Engineer: The target is a TfoX N-terminal domain-containing protein from unclassified Chloroflexota.

Target sequence: MPYNLNLAQRIREILGVRSGLIEKKMFGGVGFLINGNMSCGVLGNDLIVRVGPDRNVSALSQAFAMPFLAPGGKPMAGWVLVALEGLQNDQDLQRWVEQGNEYAQSLPEKK

Starting nanobody, numbered sequentially: QVQLQESGGGLVQPGGSLRLSCAASGTISSLSAAGWYRQAPGKERELVASILNSGETYYAESVEGRFTISRDNVKNTLYLQMNSLKPEDTAMYYCRDVRRNSWGQGTQVTVSS

The two are predicted to dock like this:
């Protein structure tokens, strides 16, 4: 399987129906976009979350959080991976998903 | 479960070098994604360097070019080579196995003239 379908479904249930929400397949995963800005997604078994540059350091210090690296190994400031092992509790998943949603909503709309 | 033990800290002059080690033991045979973190007095713990299962590495901007993370999967040991040390690097250094959310007890690094 290219990515964890159950995790993606749990994210859909948290996000629900809302204006500007688009789900987009990507190589190796799926992304959830708010007004054209990526909020979060699934890569393999892990959650990717766009927390934004101001929250990057604090997010990386949290349990189960890992750096997200661009192709070529460069860190992408404002993006973190969260290991599935830390997402067993729905409240933990919800907290991460809401951070990504909040950040994406703070950005200018994109097409 | 995994137990982590850091070693290699100490007192060093500015410009000096130290090599930290983190030995993993317990009922498992390998570390997951792993990293080194540090906490100076009065500051939040921060990620210094990490190495993913893929072998790709990450470094905080403040240490890039001076620190090198590596791992020995046969010995289940994580290393941090610290060169060109500065007083600002003074902190307790911790290793972490990310997917198990396991921490070591830490090793003190003090950079002082």
């Amino acid at each position: 399987m290219p990515y964890n379908l159950n995790l993606a479904q749990r994210i859909r249930e948290i996000l629900g129906v809302r204006s500007g929400l688009i789900e987009k397949k990507m190589f190796g995963g799926v992304g959830f976009l708010i007004n054209g800005n990526m909020s979060c997604g699934v890569l393999g078994n892990d959650l990717i979350v766009r927390v934004g540059p101001d929250r990057n350091v604090s997010a990386l210090s949290q349990a189960f959080a890992m750096p997200f690296l661009a192709p070529g190994g460069k860190p992408m400031a404002g993006w973190v991976l969260v290991a599935l092992e830390g997402l067993q509790n729905d409240q933990d998943l919800q907290r991460w998903v809401e951070q990504g949603n909040e950040y994406a909503q703070s950005l200018p709309e994109k097409k | 479960q995994v137990q982590l033990q850091e070693s290699g800290g100490g007192l060093v002059q500015p410009g000096g070098s130290l090599r930290l080690s983190c030995a993993a033991s317990g009922t498992i045979s390998s570390l997951s994604a792993a990293g080194w973190y540090r906490q100076a007095p009065g500051k939040e713990r921060e990620l210094v360097a990490s190495i993913l299962n893929s072998g790709e590495t990450y470094y905080a901007e403040s240490v890039e070019g001076r620190f090198t993370i590596s791992r020995d999967n046969v010995k289940n040991t994580l290393y941090l080579q610290m060169n060109s040390l500065k007083p600002e690097d003074t902190a307790m250094y911790y290793c972490r196995d990310v997917r198990r959310n396991s921490w070591g007890q830490g090793t003190q690094v003090t950079v002082s003239s």

Analyst: All structures and binding outcomes here are computed, not measured.

Engineer: Binder A33 in CDR1 grazes target M66, Y58 in CDR2 packs on target L60, P67 and P75, and R99 in CDR3 forms salt bridges with target D46 and E85. Is A33P/Y58F/R99S worth synthesizing if my goal is tighter predicted binding?

Analyst: No, it is predicted to bind far worse. No reliable complex emerges. Losing the salt bridges may matter, but the three changes cannot be separated.

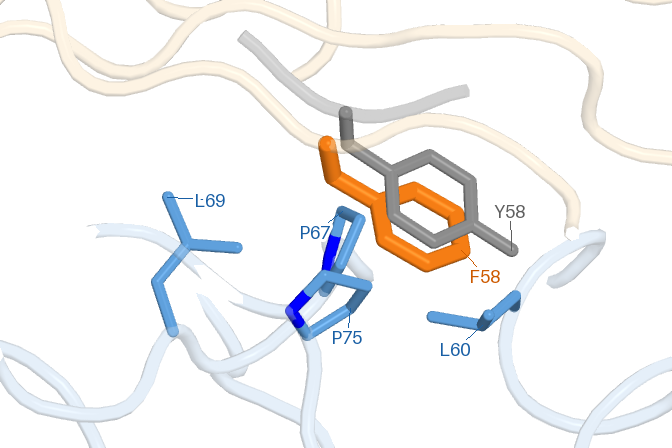
Y58F near target L60, P67, L69 and P75, with the old side chain gray, the new one orange and target residues blue. Each close-up shows one of several predicted models, with close polar atoms joined by dashes; the discussion ignores those that don't recur across predictions.

Engineer: In CDR3, V98 packs on target F64 and M66, and R100 brushes F64. Binder S30 makes no steady contact. Which way does predicted binding move with S30R/V98F/R100K?

Analyst: Upward, in the prediction, making this the current lead. F98 packs on target M66 and P67, while binder Y37, R45 and R96 gain hydrogen bonds to target L60 and S61. The ring may suit that nonpolar patch, though no change is isolated.

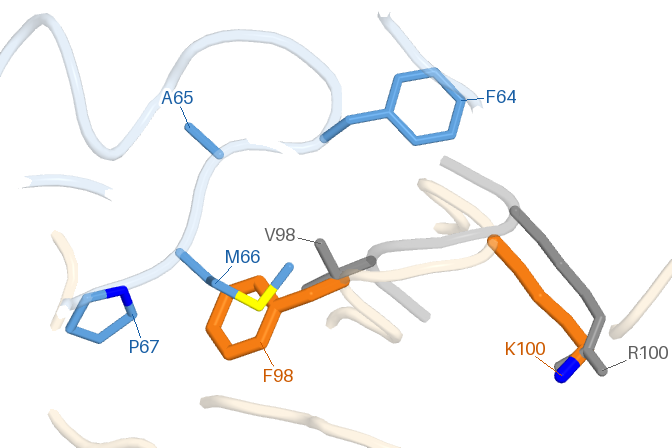
V98F and R100K beside target F64, A65, M66 and P67.

Engineer: Binder R96 hydrogen-bonds to the backbone of target L60, Q62 and A65, and N101 to that of F64. Binder Y58 packs on target P67, and R99 pairs with target D46. Is Y58L/R96W/R99V/N101L bad news?

Analyst: Yes, predicted binding falls sharply, with no dependable pose. These greasy replacements probably cannot sustain the polar contacts.

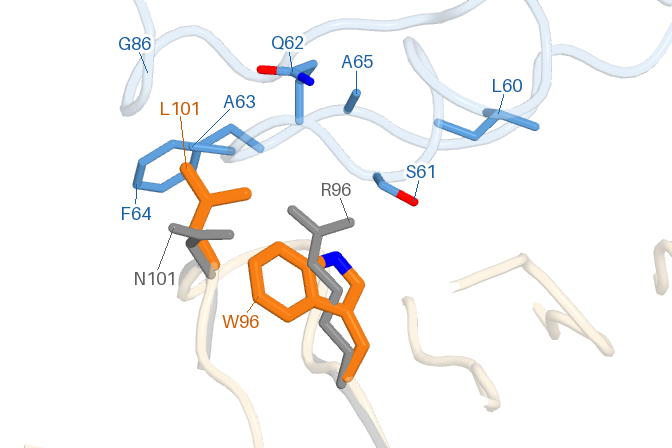
R96W and N101L, laid onto the earlier design's pose, near target L60 through A65.

Engineer: Besides that hydrogen bond, N101 packs on target A63 and F64. Should I prioritize N101D?

Analyst: Yes, predicted binding rises, and it becomes the current lead. D101 makes the same contacts, so they don't explain the gain. Its negative charge might steady the otherwise positive CDR3.

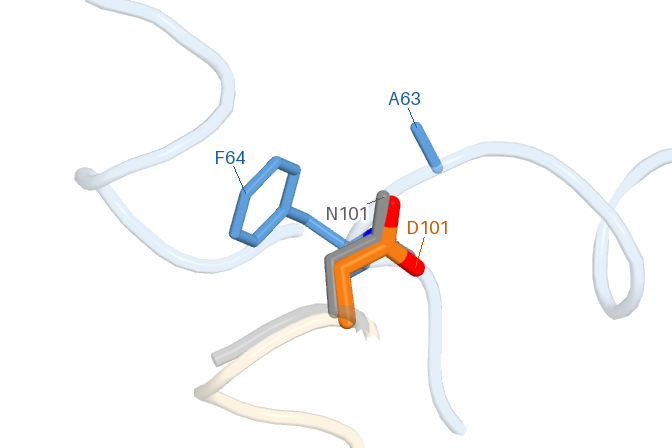
N101D beside target A63 and F64.

Engineer: Is complex formation favoured by D101P, at that same contact with target A63 and F64?

Analyst: Strongly disfavoured, by prediction. Proline still packs on target F64 but loses the hydrogen bond, and binder R45 and R96 lose bonds to target S61 and L60. Its rigid, nonpolar ring may distort the loop.

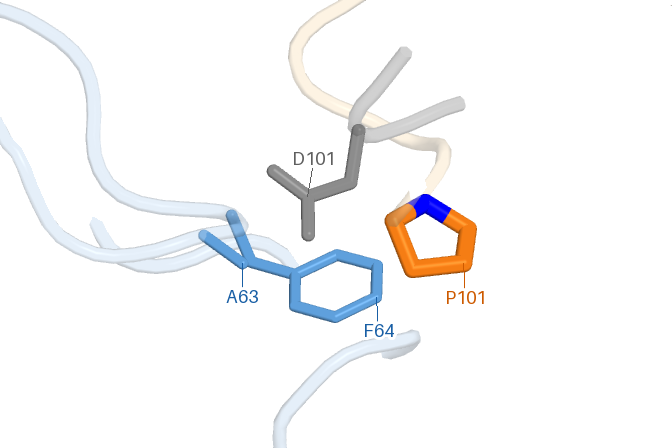
D101P beside target A63 and F64.

Engineer: Binder A33 has no steady contact, Y58 packs on target P67, L69 and P75, and F98 on target M66 and P67. Is A33V/Y58A/F98L favourable?

Analyst: It is predicted to be very unfavourable, and no credible pose forms. Removing both rings around target P67 plausibly costs too much packing.

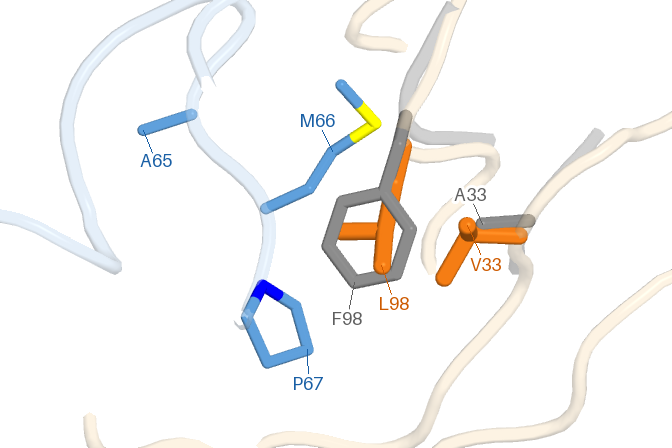
F98L and A33V near target A65, M66 and P67.

Engineer: Binder S54 lacks steady contacts, F98 covers target M66 and P67, K100 brushes target F64, and D101 bonds to its backbone. Is S54G/F98Q/K100R/D101N worth making?

Analyst: No, it is expected to bind worse. Q98 loses target P67, and N101 lacks the hydrogen bond here. Polar glutamine may suit the patch poorly, and the variant also undoes the helpful N101D.

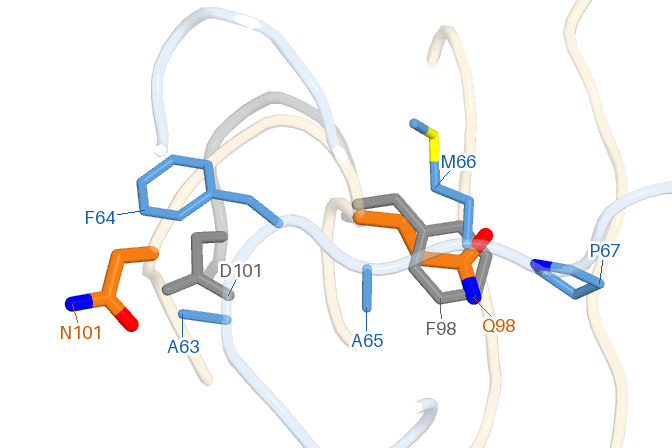
F98Q and D101N along target A63 through P67.

Engineer: In CDR2, E56 packs on target G73, and T57 grazes target L69 and G73. Binder S29 and N53 have no steady contacts. Where does S29A/N53E/E56G/T57I take predicted binding?

Analyst: Upward, as modelled, and this is now the current lead. G56 and I57 only skim the target, while framework Y37 and L47 gain packing on target S61 and L60. The binder may seat better, but the new side chains' contacts don't explain why.

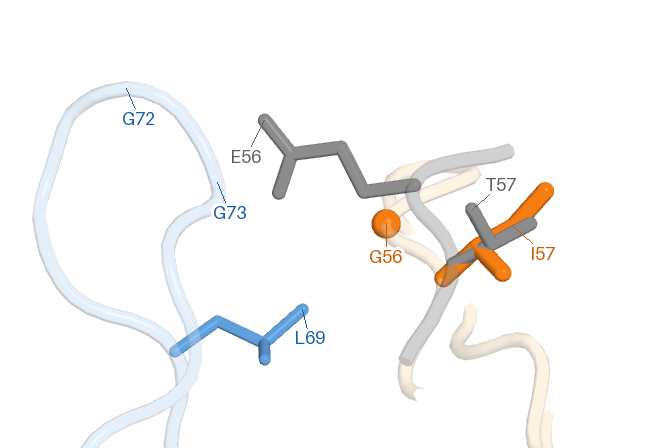
E56G and T57I near target L69, G72 and G73.

Engineer: Binder R99 forms a salt bridge with target D46 and packs on M66. Is R99F bad news?

Analyst: Yes, the predicted loss is large. F99 still packs on target M66, but the salt bridge is gone. As a lone change, it suggests this acidic spot needs a positive partner.

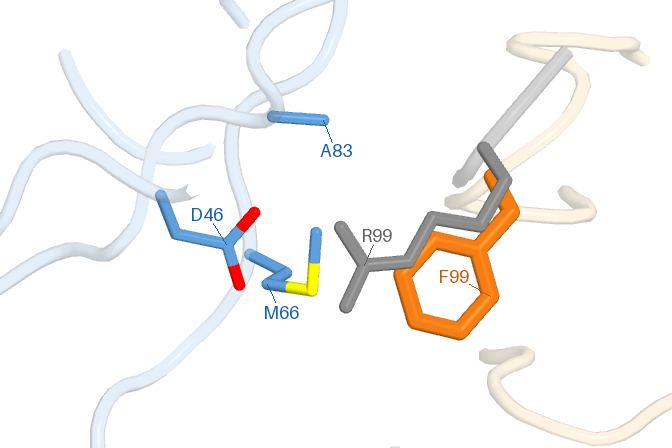
R99F near target D46, M66 and A83.

Engineer: Binder I57 skims target L69 and G73, F98 rests on target M66 and P67, and D101 bonds to target F64. Should I prioritize I57T/F98L/D101W?

Analyst: No, predicted binding drops steeply. L98 misses target P67, W101 packs without the hydrogen bond, and binder Y37 loses target L60 and S61. Tryptophan's bulk may displace the binder, though the blame could be shared.

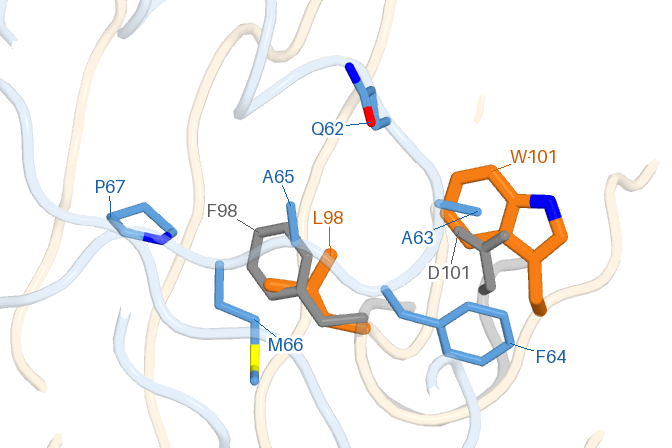
F98L and D101W along target Q62 through P67.

Engineer: Binder S50 grazes target P67, Y58 and F98 pack on it, and R99 pairs with target D46. Does S50G/Y58I/F98G/R99I favour the complex?

Analyst: It is expected to disfavour it heavily, and no trustworthy pose appears. Losing two rings and the charge together probably leaves too little to hold on with.

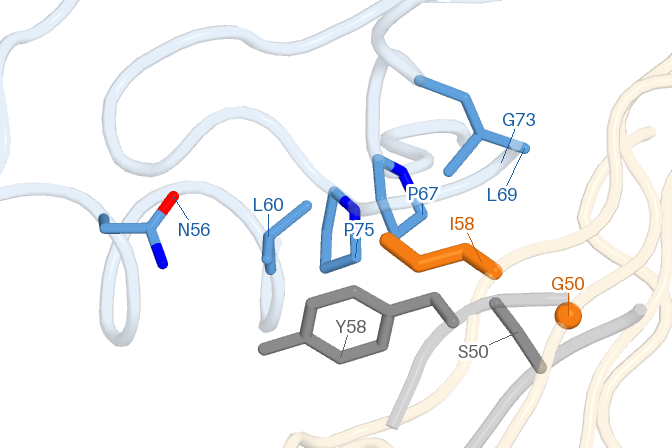
Y58I and S50G near target L60, P67, L69 and P75.

Engineer: In CDR2, L52 packs on target M66 and L69, and Y58 on P67 and P75. Binder D101 bonds to target F64. Is L52F/Y58N/D101E favourable or unfavourable?

Analyst: Very unfavourable, in the model. F52 trades target M66 for P67, N58 keeps only P75, and E101 loses the hydrogen bond. Glutamate retains the charge, so length may matter at 101, although it isn't changed alone.

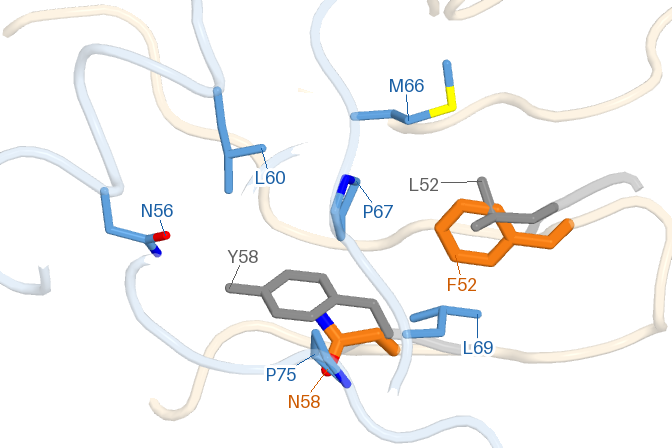
L52F and Y58N near target M66, P67, L69 and P75.

Engineer: Those three binder residues, on target M66, L69, the prolines and F64, also change in L52Y/Y58A/D101L. Is it worth synthesizing?

Analyst: No, its predicted binding is far worse. Y52 gains a hydrogen bond to target P67's backbone, and A58 still touches both prolines. But L101 loses its bond and binder Y37 loses target L60 and S61, which apparently outweighs the gain.

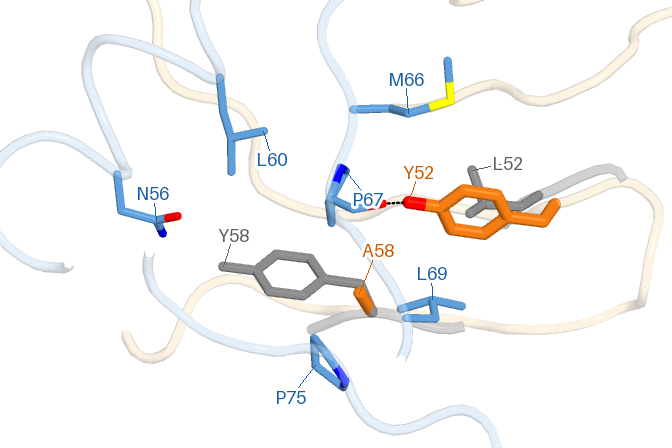
L52Y and Y58A near target M66, P67, L69 and P75.

Engineer: Binder L52, Y58 and F98 together cover target M66, P67, L69 and P75, while K100 brushes F64. Which way does modelled binding go with L52I/Y58L/F98M/K100R?

Analyst: Downward, by prediction. L58 and M98 keep the rings' partners, but I52 loses target M66 and binder L47 loses target L60. These nonpolar substitutes may simply fit less closely.

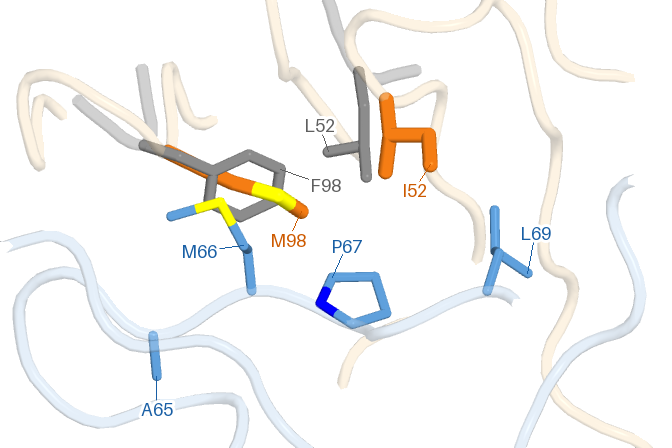
F98M and L52I near target A65, M66, P67 and L69.

Engineer: Binder Y58 lies on the target prolines, R96 bonds to three backbone positions, and R99 pairs with target D46. Is Y58W/R96L/R99K bad news?

Analyst: Yes, predicted binding weakens. W58 adds target L60 and L69, but L96 only packs on A63, and K99 touches E85 without a salt bridge. The wider packing seemingly cannot repay the polar losses.

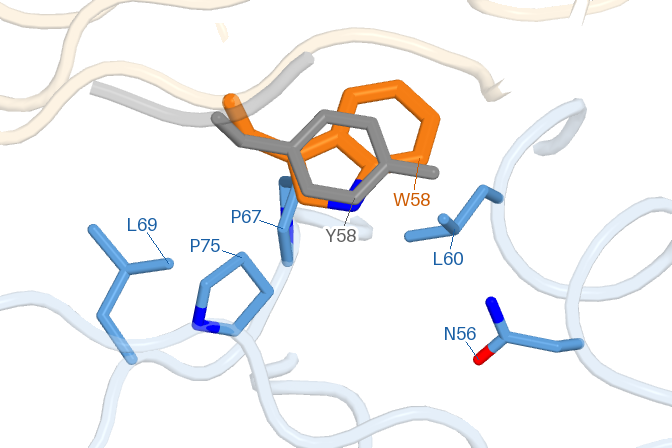
Y58W near target L60, P67, L69 and P75.

Engineer: Binder S50 skims target P67, F98 packs on M66 and P67, and D101 bonds to F64. Does S50P/F98I/D101G deserve priority?

Analyst: No, predicted binding falls a long way, without a convincing pose. Proline may disturb the binder strand while CDR3 loses its ring and aspartate.

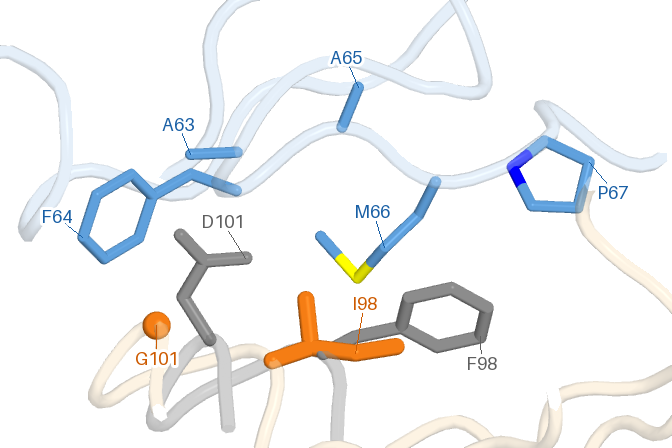
F98I and D101G along target A63 through P67.

Engineer: Binder L52 and F98 share target M66, K100 brushes target F64, and D101 bonds to it. Is the complex favoured by L52R/F98K/K100D/D101G?

Analyst: It is predicted to be strongly disfavoured. K98 gains a salt bridge with target D46 but leaves P67, R52 loses M66, and G101 hardly touches the target. Binder Y37 loses contacts too. Charges probably suit this nonpolar patch poorly.

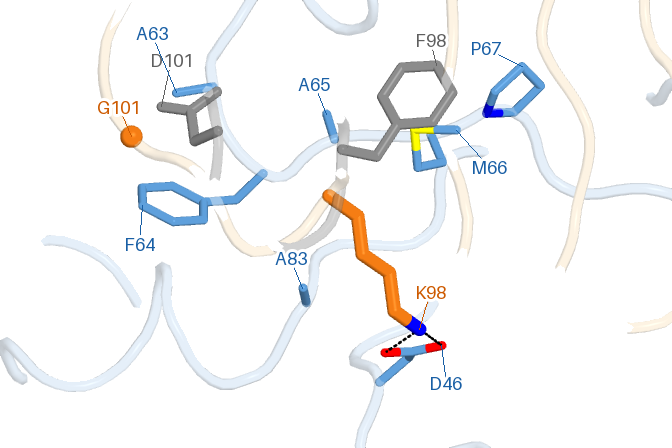
F98K and D101G near target D46, F64, M66, P67 and A83.

Engineer: Binder S50 makes only glancing contact with target P67. Is S50W favourable?

Analyst: No, it is modelled as very unfavourable. W50 packs on target M66 and P67, but binder F98 shifts from P67 toward D46, F64 and A65, and binder R99 loses M66. Tryptophan seems to crowd F98 out.

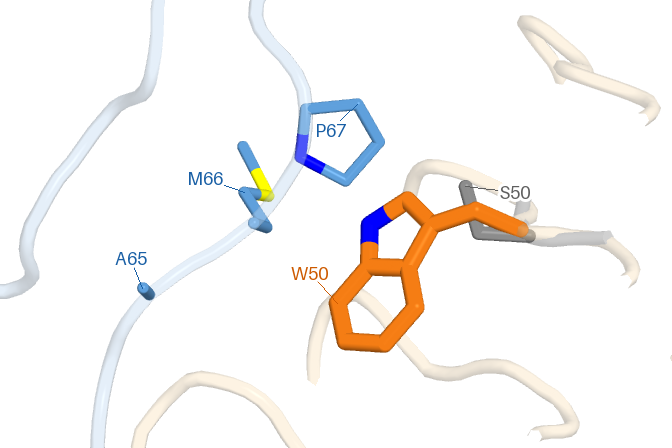
S50W beside target A65, M66 and P67.

Engineer: Binder R96 hydrogen-bonds to the backbone of target L60, Q62 and A65. Is R96Y worth making?

Analyst: No, it is predicted to bind worse. Y96 bonds only to target F64's backbone, and binder Y37 and E44 lose packing. Arginine can donate to several carbonyls at once, which tyrosine's hydroxyl probably cannot match.

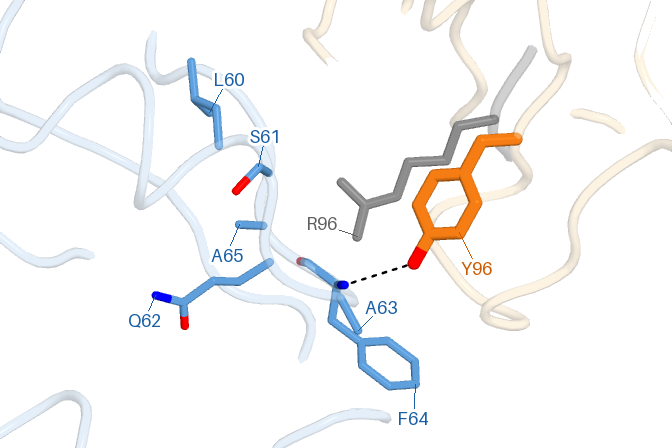
R96Y beside target L60 through A65.

Engineer: Which design is best overall, and what does this target want?

Analyst: The current lead, carrying S29A/S30R/N53E/E56G/T57I/V98F/R100K/N101D, has a confident modelled interface and is predicted to bind far better than the start.

Final sequence: QVQLQESGGGLVQPGGSLRLSCAASGTIARLSAAGWYRQAPGKERELVASILESGGIYYAESVEGRFTISRDNVKNTLYLQMNSLKPEDTAMYYCRDFRKDSWGQGTQVTVSS

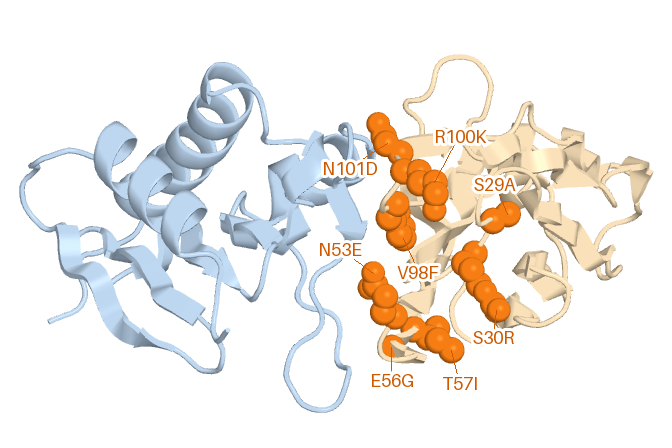
The final complex, target pale blue and binder pale orange, with side chains that differ from the start as orange spheres.

Analyst: The predictions favor three polar anchors in CDR3: arginine at 96 for the target backbone at L60, Q62 and A65, arginine at 99 for target D46, and aspartate at 101 beside target F64. Single changes support each.

They also favor binder L52, Y58 and F98 over the nonpolar patch of target M66, P67, L69 and P75, though those positions only change alongside others. Framework Y37, E44, R45 and L47 hold target V57, L60 and S61, and often lose contact in poorer variants.

The predictions argue against bulk at binder 50, proline at 101, and trading the polar anchors for greasy side chains. An added contact seems to help little if it unseats these.